# Side-chain substitutions in a minibinder against a YtkA-like domain

The target is a bacterial YtkA-like domain-containing protein.

Target sequence: MILTGAFLAEDARTVNSKLDVSGGVLSRFVLGPNRAARFVLVVLTRADGEDSDRRVDVKIVPPTLGEPLRMSFEAPEAAVGEYPGFAFFDIGVTLPVDGRWVVEVTGGGETLSLPLAVSSWEAPPPAAFA

Starting binder sequence: NIVLATFRPDGSGGIEATIRPIDSEAEAERARRAYFRMFRRLRRQMGSARQFRRIAYMQENAALREIEKAPGIDKRRLRRAVRRMFRRVRAIAN

In silico complex, binder last:
Amino acid sequence: MILTGAFLAEDARTVNSKLDVSGGVLSRFVLGPNRAARFVLVVLTRADGEDSDRRVDVKIVPPTLGEPLRMSFEAPEAAVGEYPGFAFFDIGVTLPVDGRWVVEVTGGGETLSLPLAVSSWEAPPPAAFA
Amino acid sequence: NIVLATFRPDGSGGIEATIRPIDSEAEAERARRAYFRMFRRLRRQMGSARQFRRIAYMQENAALREIEKAPGIDKRRLRRAVRRMFRRVRAIAN
Repeated sequence: MILTGAFLAEDARTVNSKLDVSGGVLSRFVLGPNRAARFVLVVLTRADGEDSDRRVDVKIVPPTLGEPLRMSFEAPEAAVGEYPGFAFFDIGVTLPVDGRWVVEVTGGGETLSLPLAVSSWEAPPPAAFA
Repeated sequence: NIVLATFRPDGSGGIEATIRPIDSEAEAERARRAYFRMFRRLRRQMGSARQFRRIAYMQENAALREIEKAPGIDKRRLRRAVRRMFRRVRAIAN
């Protein structure tokens, strides 16, 4: 398997063997007070001869000296068929610091880097009710 | 009665509120406009409609908790006002 592209989105699904994407391309994330983020990684793929490895490794690199978050996924067999394919994966993480994070996506010897700017919500001005 | 709600993080990943009565309709209208202006700006900056709605729900719930605790106010009317406003806030996500 060869990665030909990757991007982040709010959601993705398969409709009639095609990719539907909502909220892409995602490059900025404002977090609530629990600092939880959930987003989708979309990868674009093609077959790599007889190489059947469909593993996708993700490394989420903080803007600071902290440890990267690591996770692995397996693309479905349909992603490496006769024609160019796709896969998508739900990612749920806590991002403890603000700044420019990098989502590094590795598959088939290719590494793609996706920037993600993370910031915190600000306390809003007071709301009035009557 | 008009109530002004101030929101802040609660230290445990949630949102807490304080409420106080006010008697100025002009102040209340200015506060509503400022609140919506900030949330429209926040929506443009956020990459997740889902997270935007979640933050709005957390604020709504915090305000409702404080209204339930408060003596000497029209709780039913104020709860309806809170729910109505936050339906409008969440609609910004669309």

All structures and changes in binding described here come from computation, not measurement.

## The face along target Pro124 to Phe129

The first variant combines V82A and M85F in the binder's third helix, where Val82 and Met85 rest against target Phe129 and Met85 also meets target Ala127. Predicted affinity is maintained relative to the parent, meaning the best design so far, and the starting sequence keeps that role. Both new residues retain these partners, so the larger side chain may compensate for the smaller.

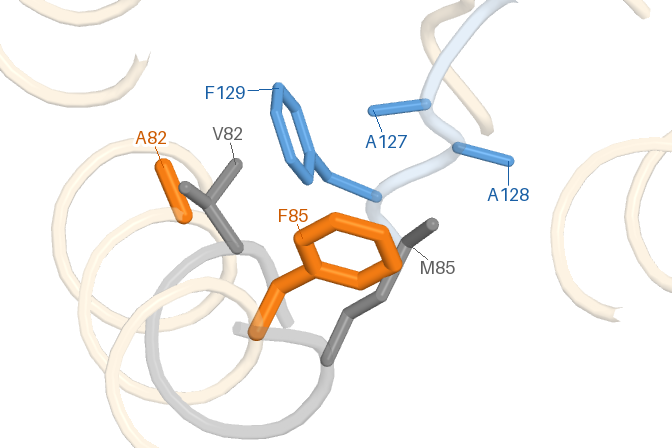
V82A and M85F beside target Ala127 and Phe129, with old side chains gray, new ones orange and target residues blue. Only one of the repeated predictions is pictured each time, with dashes for its possible hydrogen bonds; the text counts only contacts that most of the models share.

F7L replaces a first-strand ring that lies against target Pro124. This variant's affinity is estimated to be lower than the parent's. No reliable bound structure emerges, so the cause is uncertain, although aromatic rings often pair well with proline.

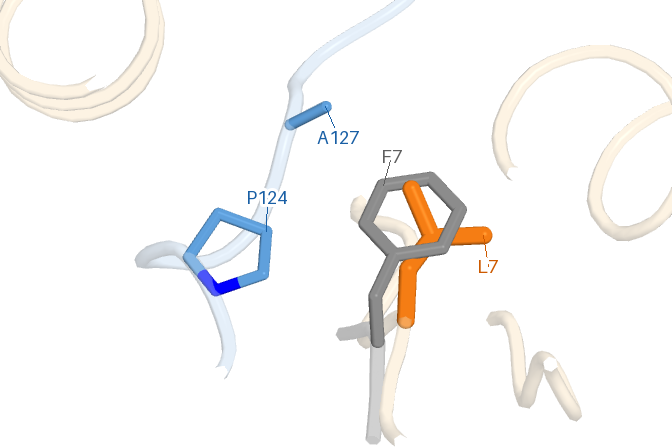
F7L near target Pro124 and Ala127.

Y35Q alters the first helix, where Tyr35 covers target Pro124 and Ala127. The substitution counts as a loss for predicted binding. The binder cannot be placed with confidence; a flexible, polar glutamine is plausibly a poor replacement for a ring on this nonpolar patch.

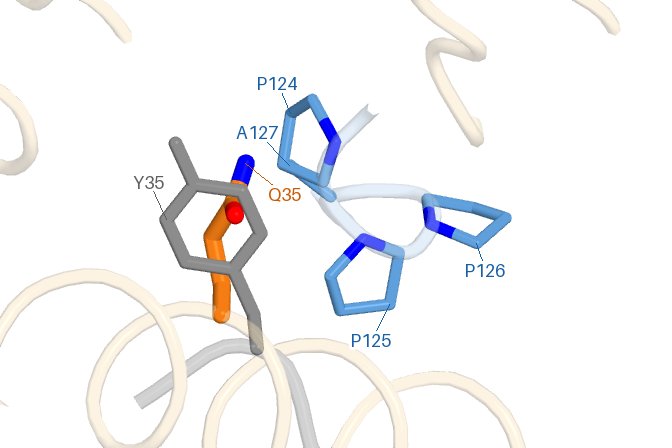
Y35Q alongside target Pro124 to Ala127.

L4A, A34G and M46V shorten side chains in the first strand, the first helix and the following loop. Leu4 touches target Pro126 and Ala128, Ala34 target Pro125, and Met46 target Val30. The sequence containing all three is predicted to bind more loosely. Lost nonpolar surface is a possible cause, but the pose is uncertain and no substitution can be singled out.

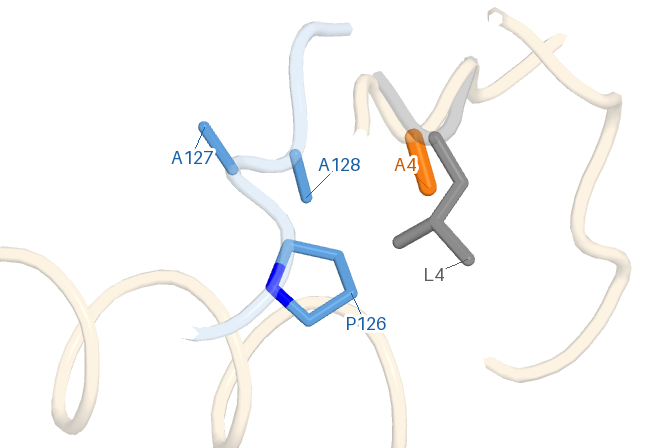
L4A near target Pro126 and Ala128.

L4W puts a bulky indole in place of the leucine that meets target Pro126 and Ala128. With it, the binder is expected to grip the target less well. There is no dependable pose to inspect, but tryptophan may be too large for this site.

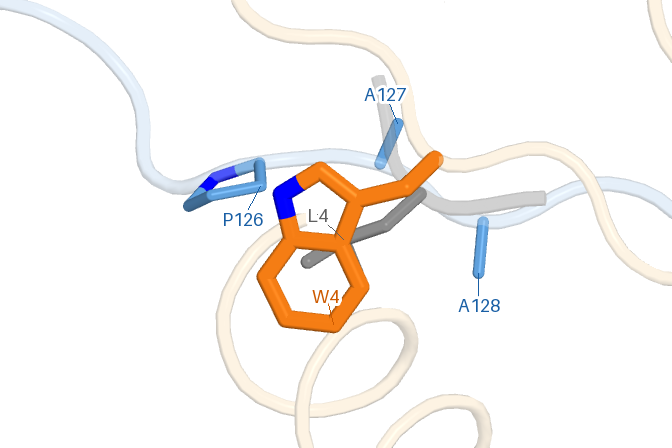
L4W near target Pro126 and Ala128.

M38H changes a first-helix methionine that stretches along target Glu122, Ala123, Pro124 and Pro125. In computed binding, the advantage goes to the variant, which becomes the parent. His38 lies against the two prolines, which may suit its flat ring. Elsewhere, binder Ser48 and Arg50 gain hydrogen bonds to target Glu10, and binder Gln59 reaches target Pro124, so part of the benefit may be indirect.

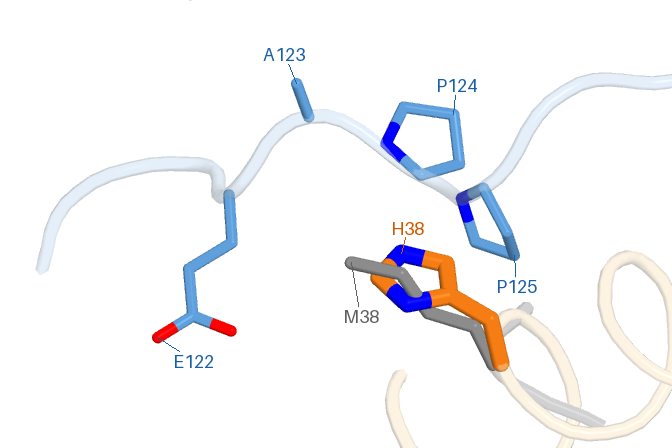
M38H alongside target Glu122 to Pro125.

## Around target Pro33 and Trp121

A5V, Y35F and Q51E come together. Ala5 pairs with the backbone of target Ala127 and touches Phe129, Tyr35 covers target Pro124 and Ala127, and Gln51, in the second helix, leans on target Phe29. Predicted affinity worsens. The new residues keep these contacts, but binder Met85 and Phe86 lose target Ala127 and Phe129, respectively, and binder Ser48 loses its bond to target Glu10. Branched valine might crowd the third helix, though its effect is not isolated.

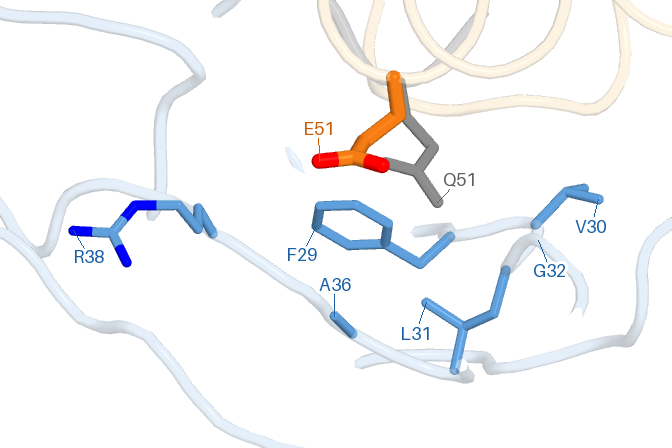
Q51E near target Phe29, Ala36 and Arg38.

Q51E next joins I55L and L78S. In the parent, Gln51 meets target Phe29, nearby Ile55 meets target Gly32 and Trp121, and Leu78, in the third helix, meets target Phe129 and Ala130. The variant's affinity is estimated to be higher, and all three substitutions are carried forward.

Leu55 now sits against target Pro33 and Trp121, Glu51 grazes target Asn34 and Ala36, and Ser78 makes no lasting contact. Target Glu10 trades hydrogen bonds with binder Ser48 and Ala49 for a salt bridge with binder Arg43, while binder Gln45 pairs backbones with target Val30. This rearrangement may outweigh the lost leucine contacts, but the credit belongs to the set.

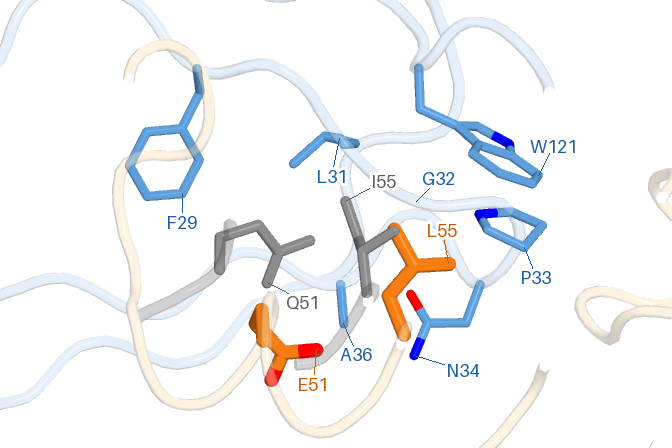
Q51E and I55L among target Phe29, Pro33, Asn34 and Trp121.

I15V trims a second-strand residue touching target Pro33 and Trp121, while Y35F removes the hydroxyl from the ring over target Pro124 and Ala127. The pair is a setback for predicted binding. Phe35 keeps both partners, but Val15 no longer reaches Pro33, and the third helix loses some contact with target Phe129 and Ala130. Either loss could contribute.

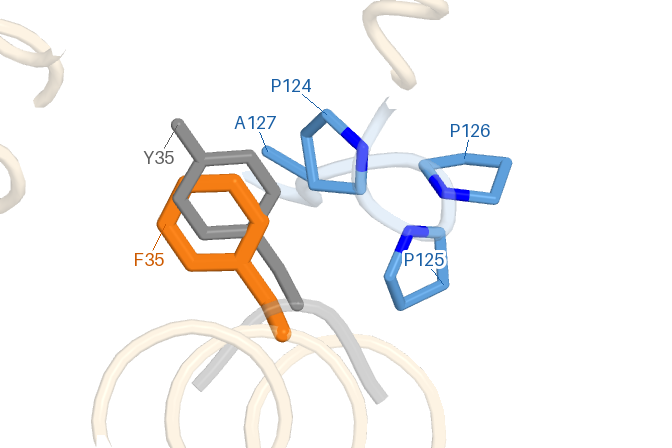
Y35F alongside target Pro124 to Ala127.

A49Y and Q59R enlarge two second-helix residues at the rim: Ala49 brushes target Glu10, and Gln59 brushes target Trp121 and Pro124. This sequence is predicted to bind much more loosely. With no trustworthy pose, contacts cannot explain the drop, but light contact evidently does not guarantee that a position is free to change.

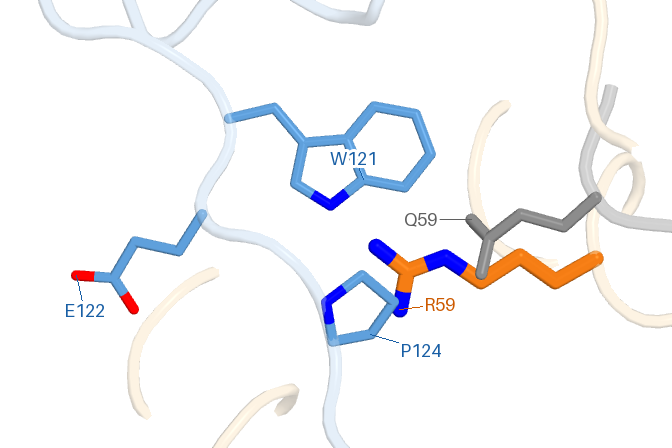
Q59R near target Trp121, Glu122 and Pro124.

L4R, I15M and E51K replace the leucine on target Pro126 and Ala128, the isoleucine on target Pro33 and Trp121, and the glutamate beside target Asn34 and Ala36. With these, the binder is expected to grip far less well. Its placement is unresolved. Added positive charge may suit neither the nonpolar patch nor the neighborhood of target Arg38, though the three effects cannot be separated.

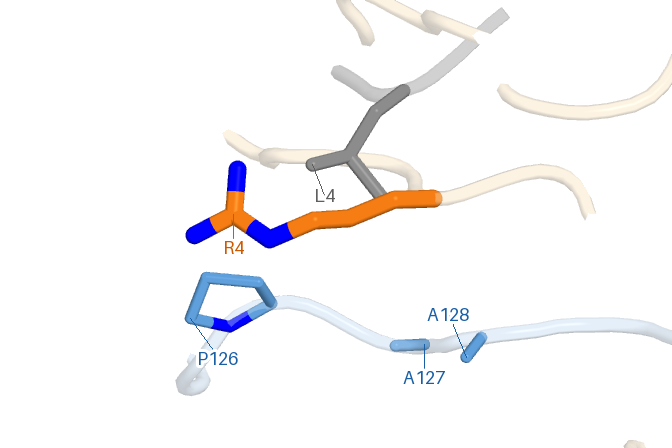
L4R near target Pro126 and Ala128.

## The binder's first helix and adjoining loop

A31S and F39M both fall in the first helix, where Ala31 skims target Pro126 and Ala128, and Phe39 presses on target Pro124. The computed comparison favors the variant, making it the parent. Ser31 hydrogen-bonds to the Pro126 backbone, and Met39 retains Pro124. Binder Arg32, Leu42 and Glu51 gain contacts with target Ala128, Trp121 and Asn34, respectively, while binder Phe7 eases away from Pro124. A small hydroxyl satisfying a backbone carbonyl is a plausible benefit, although repacking around methionine could matter too.

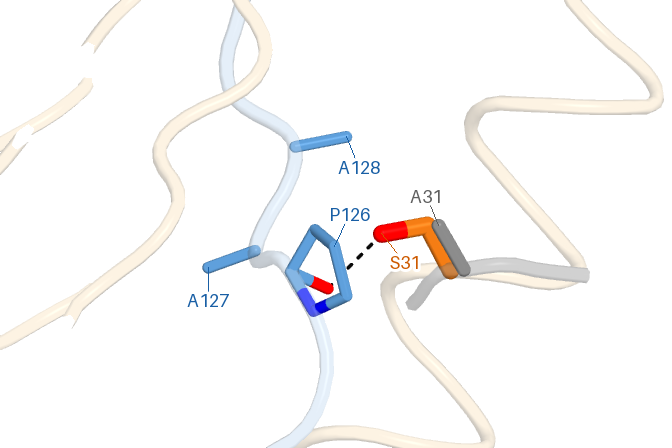
A31S beside target Pro126 to Ala128.

F7L returns with R32A and I67V. Phe7 now only grazes target Ala123, Pro124 and Ala127, Arg32 lies on target Ala128, and Ile67, in the second helix, has no stable target partner. Predicted affinity is maintained, and the parent stays. Leu7 keeps the light contacts, Ala32 just reaches Ala128, and Val67 remains apart; the hydrogen bonds from binder Ser31 and Glu51 disappear. The ring at position 7 may matter less once it is loosely engaged, or the accompanying substitutions may offset its removal.

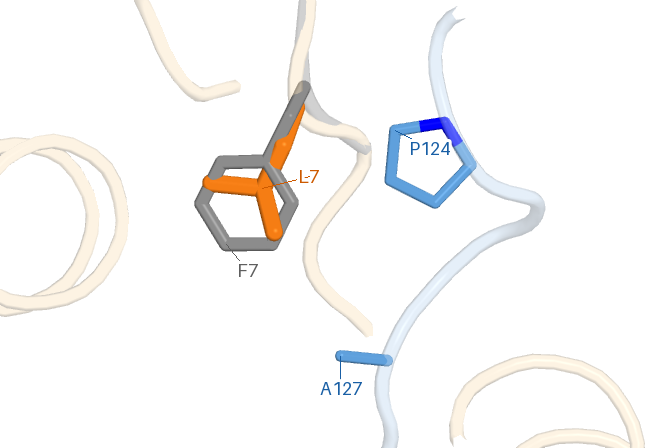
F7L beside target Pro124 and Ala127.

H38V, S48W and A81V span the interface. His38 now lines target Glu122 through Pro125 and hydrogen-bonds to the Glu122 backbone. Ser48, in the loop, touches target Arg38, and Ala81, in the third helix, touches target Phe129 and Ala130. The combination rates as a heavy loss for predicted binding.

Trp48 and Val81 keep their partners, but Val38 holds only the prolines. The salt bridge from binder Arg43 to target Glu10 also breaks, and binder Arg50 leaves target Arg38. Lost polar interactions are a likely contributor, though H38V is not tested alone.

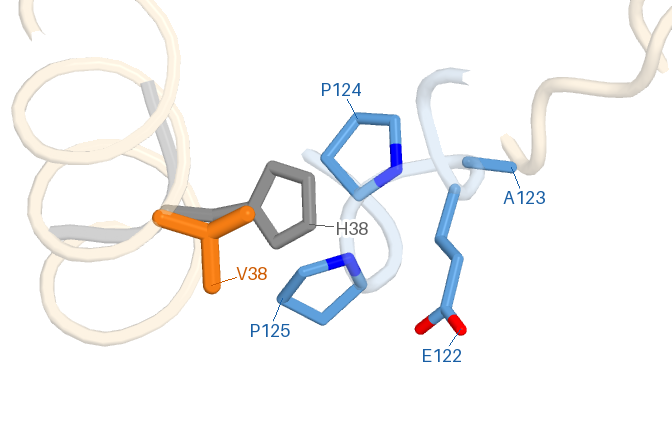
H38V alongside target Glu122 to Pro125.

Y35F is now made by itself, on the ring covering target Pro124 and Ala127. This sequence is predicted to bind about as tightly as the parent, which is retained. Phe35 preserves both contacts, although binder Glu51 and Met58 lose target Asn34. Taken with Y35Q, this suggests that the ring matters more than the hydroxyl, and that the earlier combinations containing Y35F may suffer from their other substitutions.

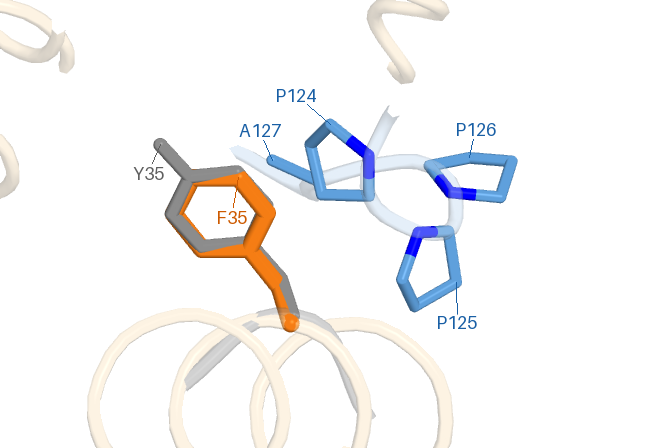
Y35F beside target Pro124 and Ala127.

M46L alters a loop methionine in glancing contact with target Glu10, Phe29, Val30 and Gly32. With leucine here, the modelled grip is far weaker. Leu46 settles against target Val30 and Leu31, but binder Arg50 loses target Arg38, and binder Glu51 loses target Asn34 and Ala36. The branched side chain may gain local packing at the cost of displacing the second helix.

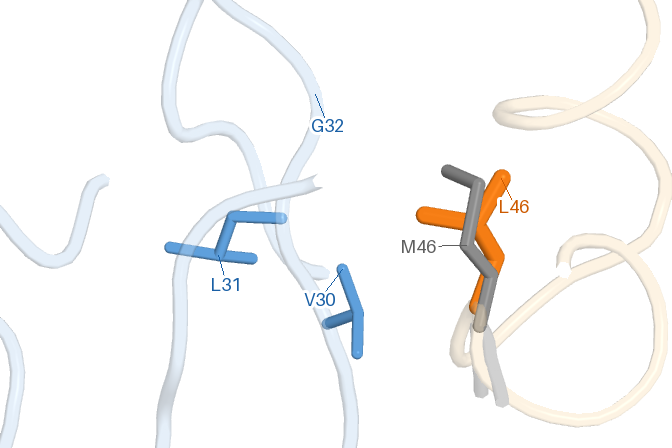
M46L beside target Val30, Leu31 and Gly32.

A5V, Q45F and M46H change the same loop methionine and two backbone-paired residues: Ala5, bonded to target Ala127 and touching Phe129, and Gln45, held against target Val30. In predicted binding, the parent has a large advantage. Both backbone pairings survive, Phe45 adds target Arg28, and His46 hydrogen-bonds to the Val30 backbone. However, binder Met39, Arg50 and Glu51 lose interactions with target Pro124, Arg38 and Asn34, respectively. The resemblance to M46L suggests a disturbed loop, without excluding the other substitutions.

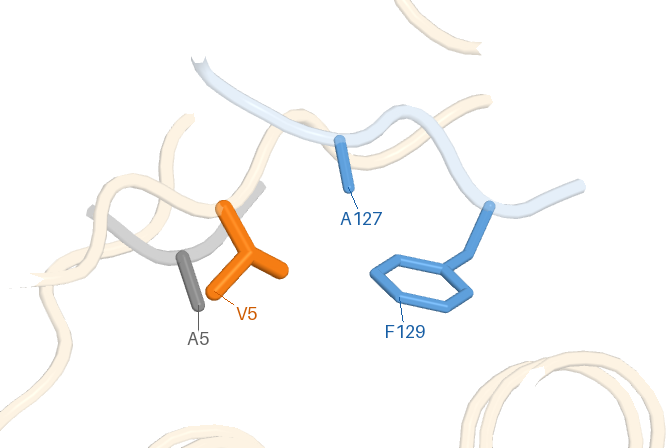
A5V beside target Ala127 and Phe129.

## The interface as a whole

The best design carries A31S, M38H, F39M, Q51E, I55L and L78S. Its complex is modelled with confidence, and its predicted binding ranks far above that of the starting sequence.

Final binder sequence: NIVLATFRPDGSGGIEATIRPIDSEAEAERSRRAYFRHMRRLRRQMGSAREFRRLAYMQENAALREIEKAPGIDKRRSRRAVRRMFRRVRAIAN

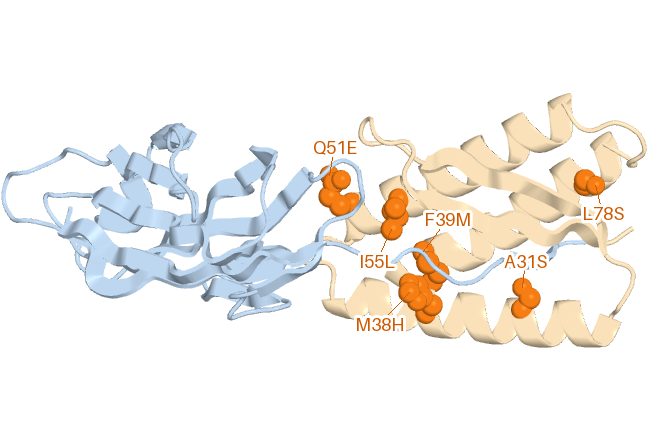
The final complex, with the target pale blue, the binder pale orange and side chains that differ from the start as orange spheres.

The predictions favor a binder that pairs backbones with the target, through Val3 and Ala5 at target Phe129 and Ala127, Gln45 at target Val30, and Gly13 at target Asn34. Along the target's proline run, they favor a medium-sized nonpolar side chain at binder position 4, an aromatic ring at 35 and histidine at 38, the only improvement made in isolation. Ser31 and Met39 are favored as a pair.

Nonpolar side chains cover the flanks: binder Ile15 and Leu55 on target Pro33 and Trp121, and binder Ala81, Val82 and Met85 on target Phe129. Binder Arg41 and Arg43 complement the charges of target Glu122 and Glu10, and flexible methionine is preferred at binder position 46.

The predictions disfavor tryptophan at 4, glutamine at 35 and leucine at 46. On the less direct evidence of combined substitutions, they also disfavor valine at 5, 15 or 38, positive charge at 4 and 51, and larger residues at 49 and 59. A new local contact is best judged together with what the rest of the interface gives up.